Target, a bacterial carboxymuconolactone decarboxylase family protein: MNLFDTLAVHKRLFWSWLPFSGMLLGGGRIPRQDTEMIILRVAYLCECEYELQHHTRIARRFRLDDVWQQKICSYPDYSGLTHRQEALLQAVDEMVLSRTISDDTWAELAVYLDKKQCVEFAMLVSQYEALATTIATLRIQTDFA

Starting antibody Fv: VH: EVQLQESGPSLVKPSQTLSLTCSVTGDSNSLPGLSWIRKFPGNKLEYMGYIIYKDYTEYHPSLKSRISITRDTSKNQYYLQLNSVTTEDTATYYCASYTGDVWGAGTTVTVSS VL: DIVLTQSPATLSVTPGDSVSLSCRASQSVFMFLHWYQQKSHESPRLLIKYASTRESGIPSRFSGSGSGTDFTLSINSVETEDFGMYFCQQHSFRSSTFGGGTKLEIK

In silico complex, binder last:
């Protein structure tokens, strides 16, 4: 992966970053399908093709098909989403566009996420936004044609 | 169901400001956002910009210095303002939903002395 | 700046023919490519969204395919009502451009 090869130029940062990223991706309390939805939405809003390519492929391995992916990449249209999906994606959208969420959006998020999951959610969104910026800044090329 | 209709002057003099209104009727609460698009003589389309949630806007880079898209939710209206027009701004102007599934009928604006 | 190049510029066909219209992007637009039809004196009409998803109410003879840089709109068995202009549009969250169009005309 071009991402790992580039970040590994700074070995100490890479080896600190890798366990943290792995925990957000697969070791957290948020269900993996919701984690993939959140990541894909951040990649869409940030126009990060690198993460779009990887996470559309990962989503298919979890049986999240092209129709599902199109719904996620359809801001500001929330039609066809479940109430849980809408609550999560509204919070992602506000974080990416406004750098925080409103009290109403927080209240809806807290219906579906417990206290640990809310912390994880905020860290997950922020990390993937920062990763999109890092990928763009370092001109990291996509891994697939 | 949502319907869009453009209105405004059909003739504007060079160096003046073009001001157009998009009126929304029907289920206006279902409109995800509003775009302005224009069609030049010769059938070329240009996406001018959009306004969505919390008045977030994006504009075509070539228009950024002279374009403004705004709205008045109490009137169910969206506005296009294009400053310092030239004859090259002669076009048919459309408002459309951000997702492109609903379009107004278009209004033709000629910029001429 | 993303440039969308549509080809051919004009396509002359007889009703009943099947046709394909091409849209090539100067850089990857992923799946964020949409197709519109515009008949004379009408507003554009969304046909296909996200490269391949048919808009509600669009006849099944219209289909879209492709991703990245190369996209195709296919019309199986062209009907007389299908003649007009066809445009592709790339529409990511922060940007949008249209192709130059393909005119579908009766032979």
């Amino acid at each position: 992966m071009n991402l790992f090869d580039t970040l590994a130029v700074h070995k100490r940062l890479f080896w600190s970053w890798l366990p943290f990223s792995g925990m957000l991706l697969g070791g957290g309390r948020i269900p993996r399908q919701d984690t993939e939805m959140i990541i894909l939405r951040v990649a869409y809003l940030c126009e990060c093709e690198y993460e779009l390519q990887h996470h559309t492929r990962i989503a298919r391995r979890f049986r999240l098909d092209d129709v599902w992916q199109q719904k996620i990449c359809s801001y500001p249209d929330y039609s066809g989403l479940t109430h849980r999906q809408e609550a999560l994606l509204q919070a992602v959208d506000e974080m990416v566009l406004s750098r925080t969420i409103s009290d109403d959006t927080w209240a809806e998020l807290a219906v579906y996420l417990d206290k640990k999951q809310c912390v994880e959610f905020a860290m997950l969104v922020s990390q993937y936004e920062a990763l999109a910026t890092t990928i763009a800044t370092l001109r990291i090329q996509t891994d697939f044609a | 169901e949502v319907q869009l209709q453009e209105s405004g002057p059909s003739l504007v003099k060079p160096s003046q400001t073009l001001s157009l209104t998009c009126s929304v009727t029907g289920d206006s609460n279902s409109l995800p956002g509003l775009s302005w698009i224009r069609k030049f003589p010769g059938n070329k389309l240009e996406y001018m910009g959009y306004i969505i949630y919390k008045d977030y806007t994006e504009y075509h880079p070539s228009l950024k210095s002279r374009i403004s898209i705004t709205r008045d939710t109490s009137k169910n209206q969206y506005y296009l303002q294009l400053n310092s027009v030239t004859t090259e701004d002669t076009a048919t102007y459309y408002c459309a939903s951000y997702t492109g599934d609903v379009w107004g009928a278009g209004t033709t604006v000629t910029v001429s002395s | 700046d993303i440039v969308l190049t549509q080809s051919p510029a004009t396509l002359s066909v007889t009703p009943g023919d099947s046709v394909s219209l091409s849209c090539r992007a100067s850089q990857s637009v992923f799946m964020f490519l949409h197709w519109y039809q515009q008949k004379s004196h009408e507003s554009p009409r969304l046909l296909i969204k996200y490269a391949s998803t048919r808009e509600s109410g669009i006849p099944s003879r219209f289909s879209g395919s492709g991703s990245g840089t190369d996209f195709t709109l296919s019309i199986n068995s062209v009907e007389t009502e299908d003649f007009g202009m066809y445009f592709c549009q790339q529409h990511s969250f922060r940007s949008s451009t249209f192709g130059g169009g393909t005119k579908l005309e009766i032979k």

The site comprises target Y44, L45, E49, L52, Q53, T56, Q70, Q90, D93, E94 and L97 in helices, and E47, C73, S74, Y75, P76 and S102 in loops. It mixes aromatic and aliphatic surface with polar groups, several of them acidic.

Binder residues carry the prefix VH or VL, and residues without a chain label belong to the target. Numbering runs sequentially along each chain and follows no antibody scheme. Each design is built on, and compared with, the best one so far, called the template. All structures and binding effects come from computation, not from measurement.

## Design 1

VH I52L in CDR-H2 shifts a side-chain branch, and VL F30I in CDR-L1 replaces a ring with an aliphatic group. The starting Fv has no reliable placement on the target, so its contacts are unknown. This variant has decreased predicted affinity relative to the start. It also lacks a reliable pose, leaving the result unexplained, and neither mutation is kept.

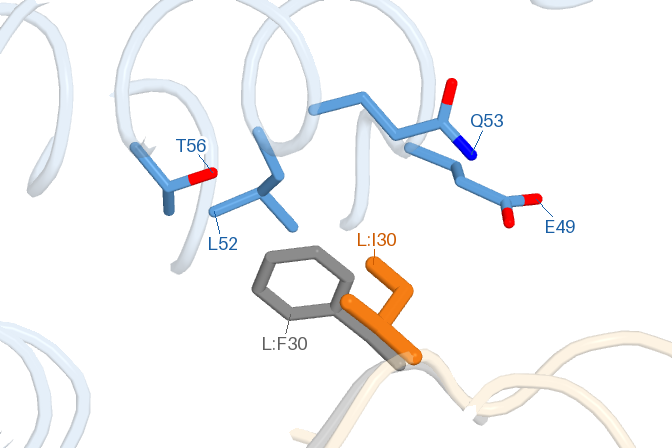
VL F30I beside target E49, L52, Q53 and T56, with the old side chain in gray, the new one in orange and target residues in blue. These views use one predicted model apiece and draw its polar contacts as dashes; the text counts only contacts that most of the models share.

## Design 2

VH E58A removes a CDR-H2 carboxylate whose contacts are likewise unknown. For this variant, predicted affinity improves, and it becomes the template. The Fv now adopts a defined pose, yet VH A58 makes no consistent contact with the target. Removing a negative charge may ease the approach to an acidic site, but direct contacts do not explain the gain.

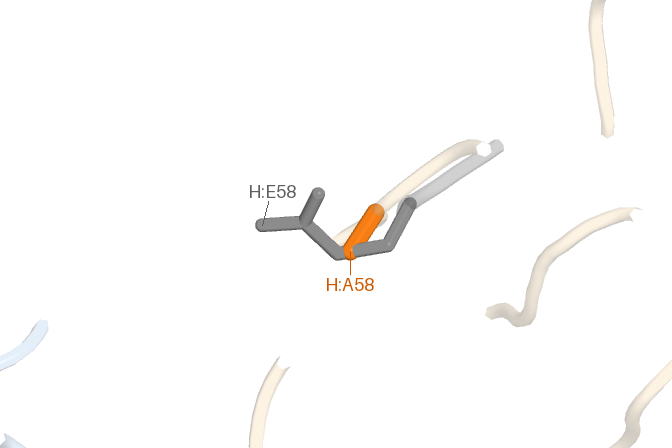
VH E58A, with no target residue near enough to be drawn.

## Design 3

VL F93G deletes a CDR-L3 side chain that lies against target Y44, L45, Y75 and L97. With this mutation, modelled affinity falls sharply, and the template stands. The complex loses its defined pose. The ring probably fills a hydrophobic patch that glycine leaves bare, and glycine may also loosen the loop.

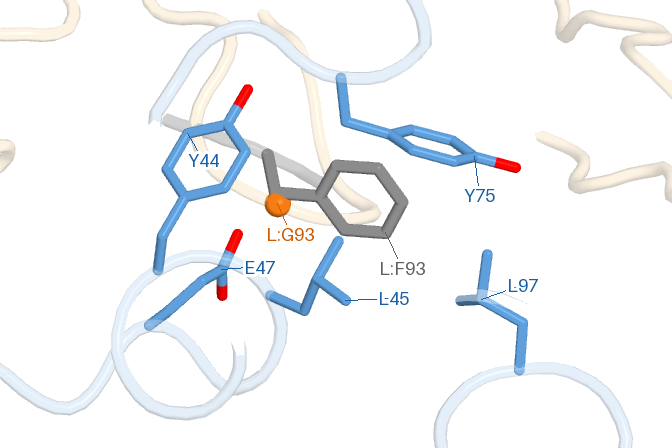
VL F93G among target Y44, L45, E47, Y75 and L97.

## Design 4

VH L31S and VH G33A both alter CDR-H1, where the leucine has no stable target contact and the glycine only grazes P76. Predicted target engagement improves, and both mutations are carried forward. VH A33 rests against P76, taking over from VH P32, while VH S31 brushes the same proline and VH I52 gains contact with L97. The added methyl plausibly fits the proline ring better, although the two mutations are not separated.

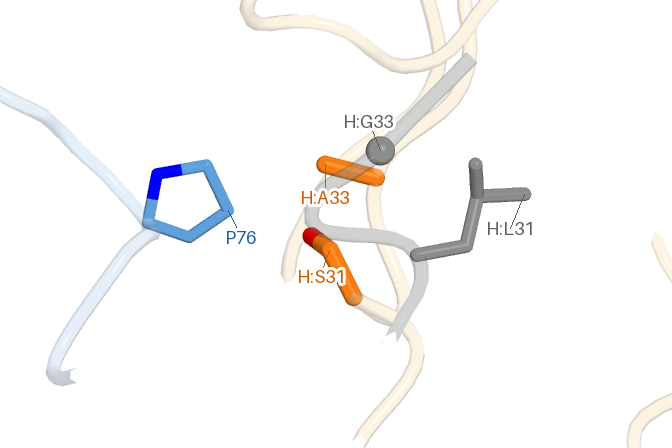
VH G33A and VH L31S beside target P76.

## Design 5

VH S31I puts a branched hydrophobic residue in place of the serine that brushes P76. The variant's computed affinity roughly matches that of the template, which is retained. The isoleucine finds no lasting target contact, suggesting that this position is peripheral to the interface.

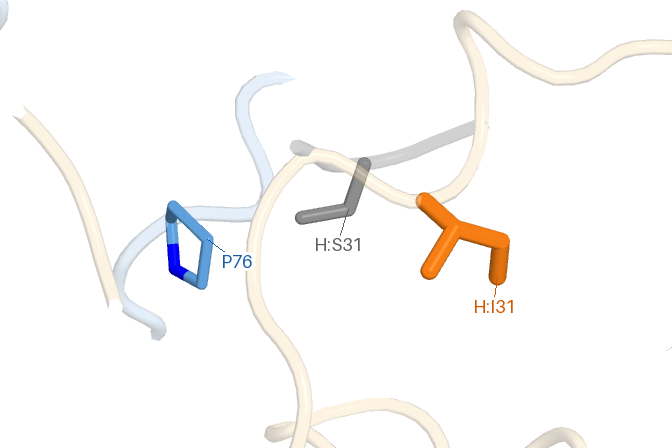
VH S31I near target P76.

## Design 6

VH Y53K replaces a CDR-H2 tyrosine that lies against E94, hydrogen-bonds to it and makes a backbone hydrogen bond with Y75. For this variant, predicted affinity declines steeply, so the tyrosine stays. The lysine forms a salt bridge with E86 and the interface shifts: VH I52 moves from L97 to P76, VL T53 settles against Q70, and VL M31 leaves C73. The new ion pair apparently cannot replace the tyrosine's combination of flat surface and hydrogen bonding.

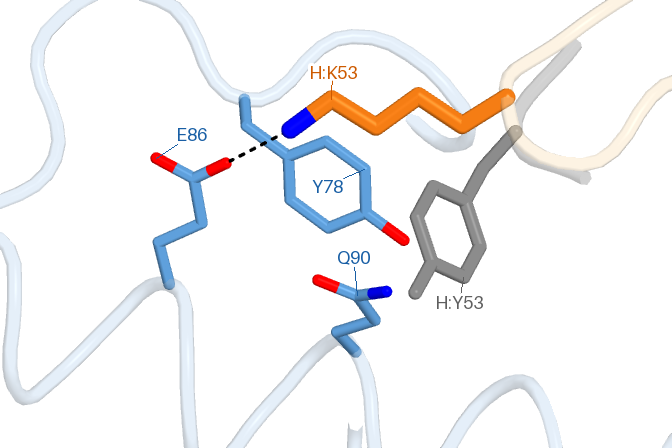
VH Y53K with target Y78, E86 and Q90, the old binder superposed on the new pose.

## Design 7

VH S31I is paired with VL M31R. The serine lightly touches P76, and the CDR-L1 methionine lies along Q70 and C73. With these mutations, expected affinity falls, and both are dropped. VH I31 again has no steady partner. VL R31 forms a salt bridge with D66 but sits near the like charge of target R60, and VL R94 loses its hydrogen bond to the L45 backbone. Because VH S31I alone is about neutral, the arginine is the likelier cause, perhaps through repulsion and lost packing.

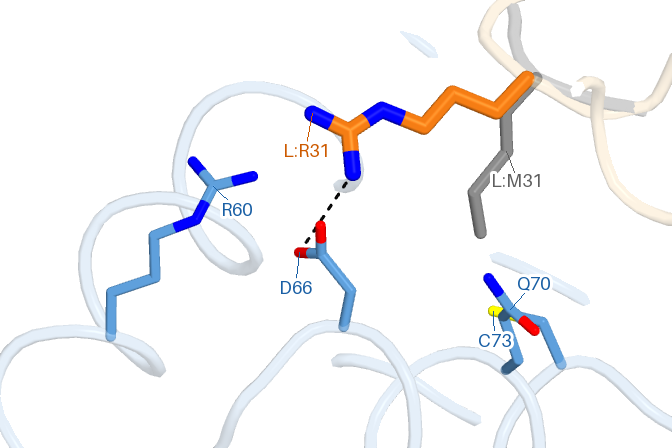
VL M31R among target R60, D66, Q70 and C73.

## Design 8

VL F30R replaces a ring that covers L52, Q53 and T56, and VL T53H replaces a CDR-L2 threonine hydrogen-bonded to Q70. Modelled engagement is greatly reduced, and the template is unchanged. No dependable pose emerges. A charged group probably suits the surface around L52 poorly, but loss of the threonine's bond could also contribute.

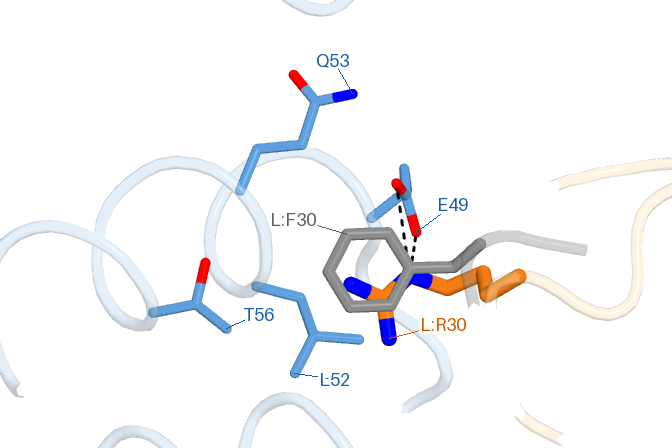
VL F30R beside target E49, L52, Q53 and T56.

## Design 9

VL F32I alters a ring in contact with Y44, L52 and C73. VL R94L alters an arginine that hydrogen-bonds to the L45 backbone, lies against E47 and bonds to E47 through its own backbone. The variant shows a large decrease in predicted affinity and is set aside. It cannot be placed reliably, and either the lost aromatic surface or the lost polar contact could be responsible.

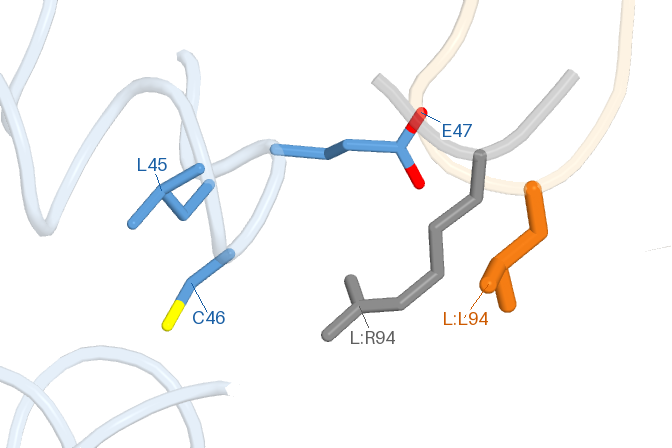
VL R94L with target L45, C46 and E47, the variant superposed on the template's pose.

## Design 10

VL R94L now appears alone, removing the side chain that engages L45 and E47. For this variant, computed affinity also declines steeply, and the arginine is retained. The pose is again uncertain. Leucine cannot donate a side-chain hydrogen bond to the L45 backbone, which is a likely reason. This mutation suffices for a large loss, so the effect of VL F32I remains unresolved.

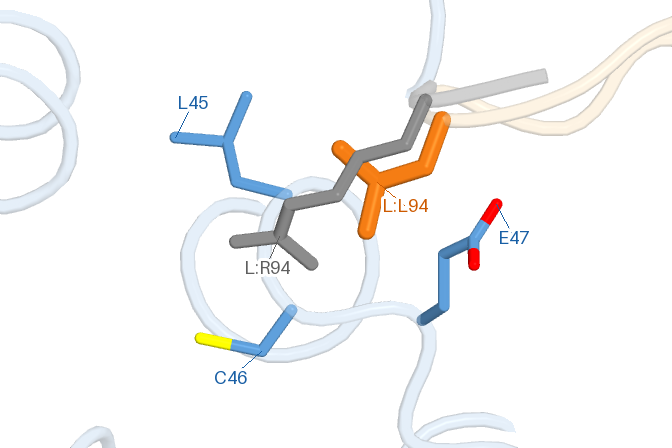
VL R94L beside target L45, C46 and E47.

## Design 11

VH Y98L replaces the CDR-H3 tyrosine that sits against Y75 and P76. With leucine here, predicted affinity falls far below that of the template, which is kept. The variant has no well-defined binding mode. Hydrophobicity alone seems insufficient, perhaps because a flat ring matches the target's tyrosine and proline better than a branched chain does.

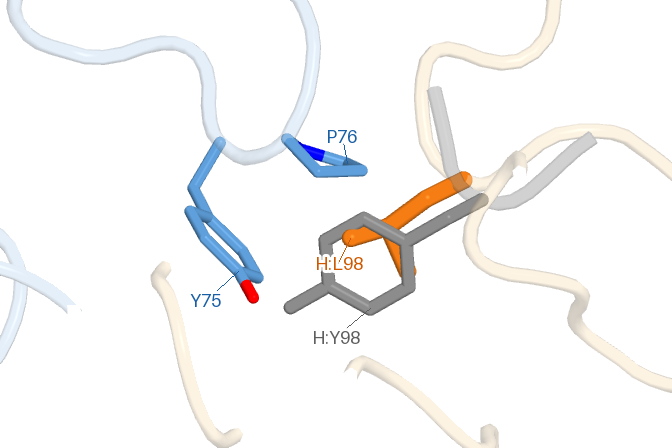
VH Y98L beside target Y75 and P76.

## Design 12

VH N29E changes a CDR-H1 residue with no consistent target contact, and VL S28N changes a CDR-L1 serine hydrogen-bonded to E49. Their joint effect is a large reduction in predicted engagement, and neither is adopted. No reliable pose is available to explain it. Asparagine may miss the serine's bonding geometry, or the added negative charge may be unfavorable near an acidic site.

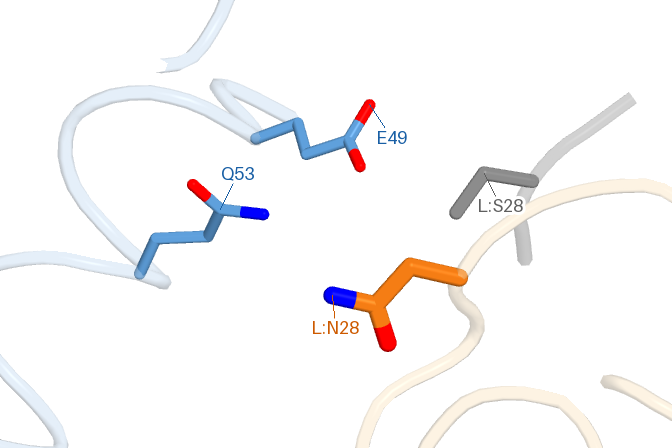
VL S28N beside target E49 and Q53.

## Design 13

VL F30W enlarges the ring lying on L52, Q53 and T56, while VL S92G removes a CDR-L3 serine hydrogen-bonded to E47. The variant's modelled affinity is much lower than the template's, and it is discarded. Its placement is uncertain. The indole may be too bulky, or glycine may cost the loop both a contact and some rigidity.

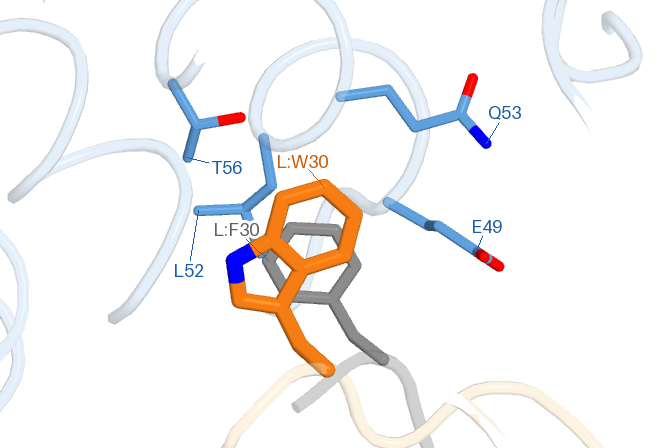
VL F30W beside target E49, L52, Q53 and T56.

## Design 14

VH T99L replaces a CDR-H3 threonine that skims S74, Y75 and D77. VL Y50R replaces a CDR-L2 tyrosine that rests on Q70 and C73 and hydrogen-bonds to the C73 backbone. For this pair, expected affinity declines sharply, leaving the template in place. The Fv has no settled pose. The tyrosine's closer involvement makes its loss the more plausible cause, though crowding by leucine is not excluded.

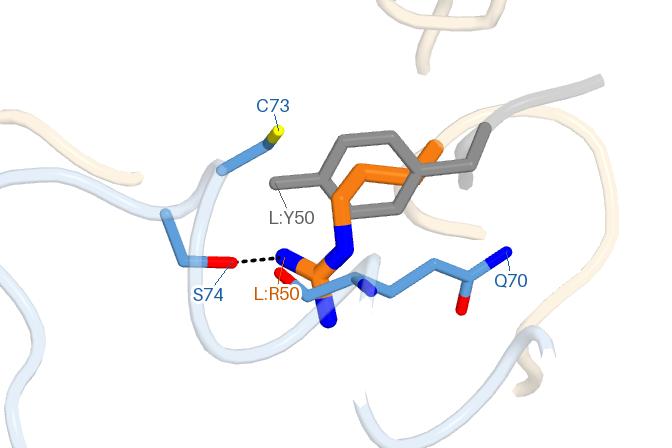
VL Y50R beside target Q70, C73 and S74.

## Design 15

VH Y98I substitutes a β-branched residue for the tyrosine against Y75 and P76. With this mutation, computed affinity falls steeply, and the tyrosine remains. The isoleucine keeps P76 but loses Y75. VH I52 also shifts from L97 to P76, and VH Y53 loses both its hydrogen bond and its packing with E94. Together with design 11, this suggests that the ring helps position neighboring CDR-H2 in a way that aliphatic residues do not.

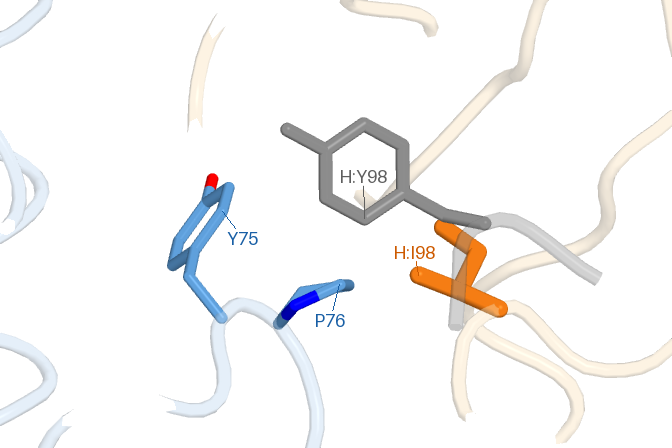
VH Y98I beside target Y75 and P76.

## Design 16

VH A33V enlarges the residue resting on P76, and VL S92K replaces the serine hydrogen-bonded to E47. Predicted engagement improves, and this design becomes the template. VH V33 stays on P76, while VL K92 lies against E47 without an evident salt bridge. VH Y98 gains a hydrogen bond to Y44 and the VL F93 backbone gains one to E47, although VH I52 leaves L97. Fuller packing and a positive charge near the glutamate may both help, but neither mutation is tested alone.

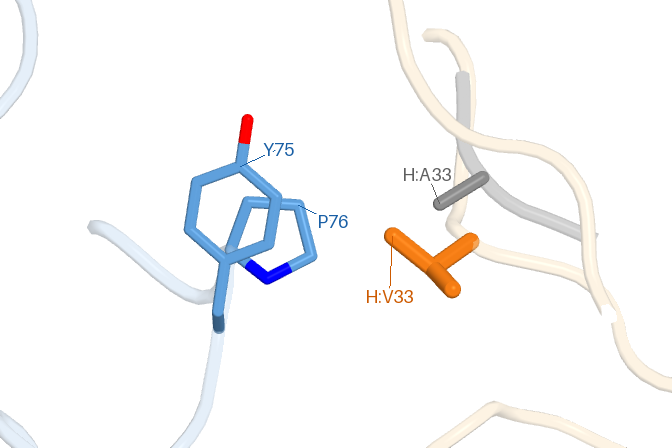
VH A33V beside target Y75 and P76.

## Design 17

VH V33A restores the smaller residue against P76, and VL S28R replaces the serine hydrogen-bonded to E49. The variant has greatly decreased predicted affinity and is not kept. VH A33 still contacts P76, but VL R28 only grazes E49, Q53 and A145. VL F30 loses T56 and VH Y98 loses its bond to Y44, while VL M31 reaches Q69 and the VL S95 backbone bonds to E47. Since earlier templates tolerate the alanine, a poorly fitting arginine seems the likelier cause, although the reversion may contribute.

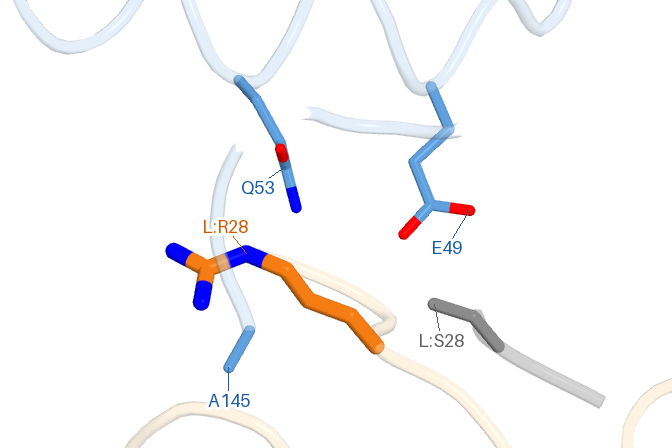
VL S28R near target E49, Q53 and A145.

## Preferences of the site

Design 16 is the best overall, with a confidently modelled interface and far better predicted binding than the start. Its net mutations are VH L31S, VH G33V, VH E58A and VL S92K.

Final Fv: VH: EVQLQESGPSLVKPSQTLSLTCSVTGDSNSSPVLSWIRKFPGNKLEYMGYIIYKDYTAYHPSLKSRISITRDTSKNQYYLQLNSVTTEDTATYYCASYTGDVWGAGTTVTVSS VL: DIVLTQSPATLSVTPGDSVSLSCRASQSVFMFLHWYQQKSHESPRLLIKYASTRESGIPSRFSGSGSGTDFTLSINSVETEDFGMYFCQQHKFRSSTFGGGTKLEIK

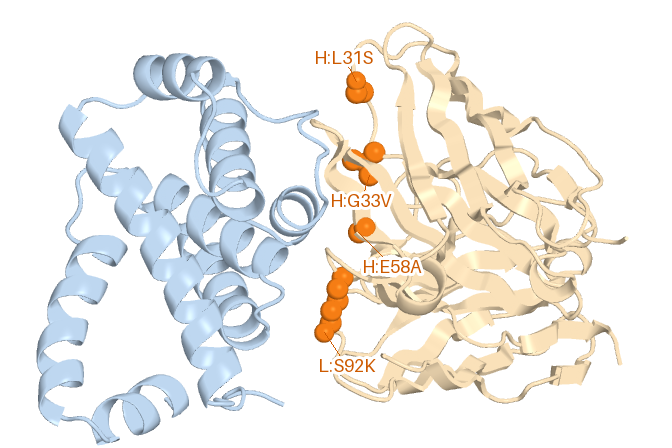
The whole final complex, with the target in pale blue, the binder in pale orange and side chains that differ from the start as orange spheres.

The predictions favor an interface built on aromatic residues. Single mutations support VL F93 on the patch formed by Y44, L45, Y75 and L97, VH Y98 against Y75, and VH Y53 against Y75 and E94. Evidence for VL F30 and VL F32 around L52, and for VL Y50 at Q70 and C73, is less direct because it comes from paired mutations. VL M31 adds nonpolar contact with C73, and the untested VH Y56 covers L97.

Around this core, the modelled interface favors arginine at VL 94 beside E47, and retains small hydroxyl residues at VL 28 and VL 53 to bond with E49 and Q70, respectively. A compact hydrophobic residue at VH 33 against P76 and lysine at VL 92 against E47 are favored in combination. Alanine is preferred to glutamate at VH 58, whereas VH 31 accepts either serine or isoleucine.

The predictions argue against exchanging the contact rings for glycine, aliphatic or charged residues. They also argue against adding positive charge merely because the site is acidic: lysine at VH 53 and arginine at VL 31 each form a salt bridge, yet both displace existing contacts in designs predicted to bind more weakly.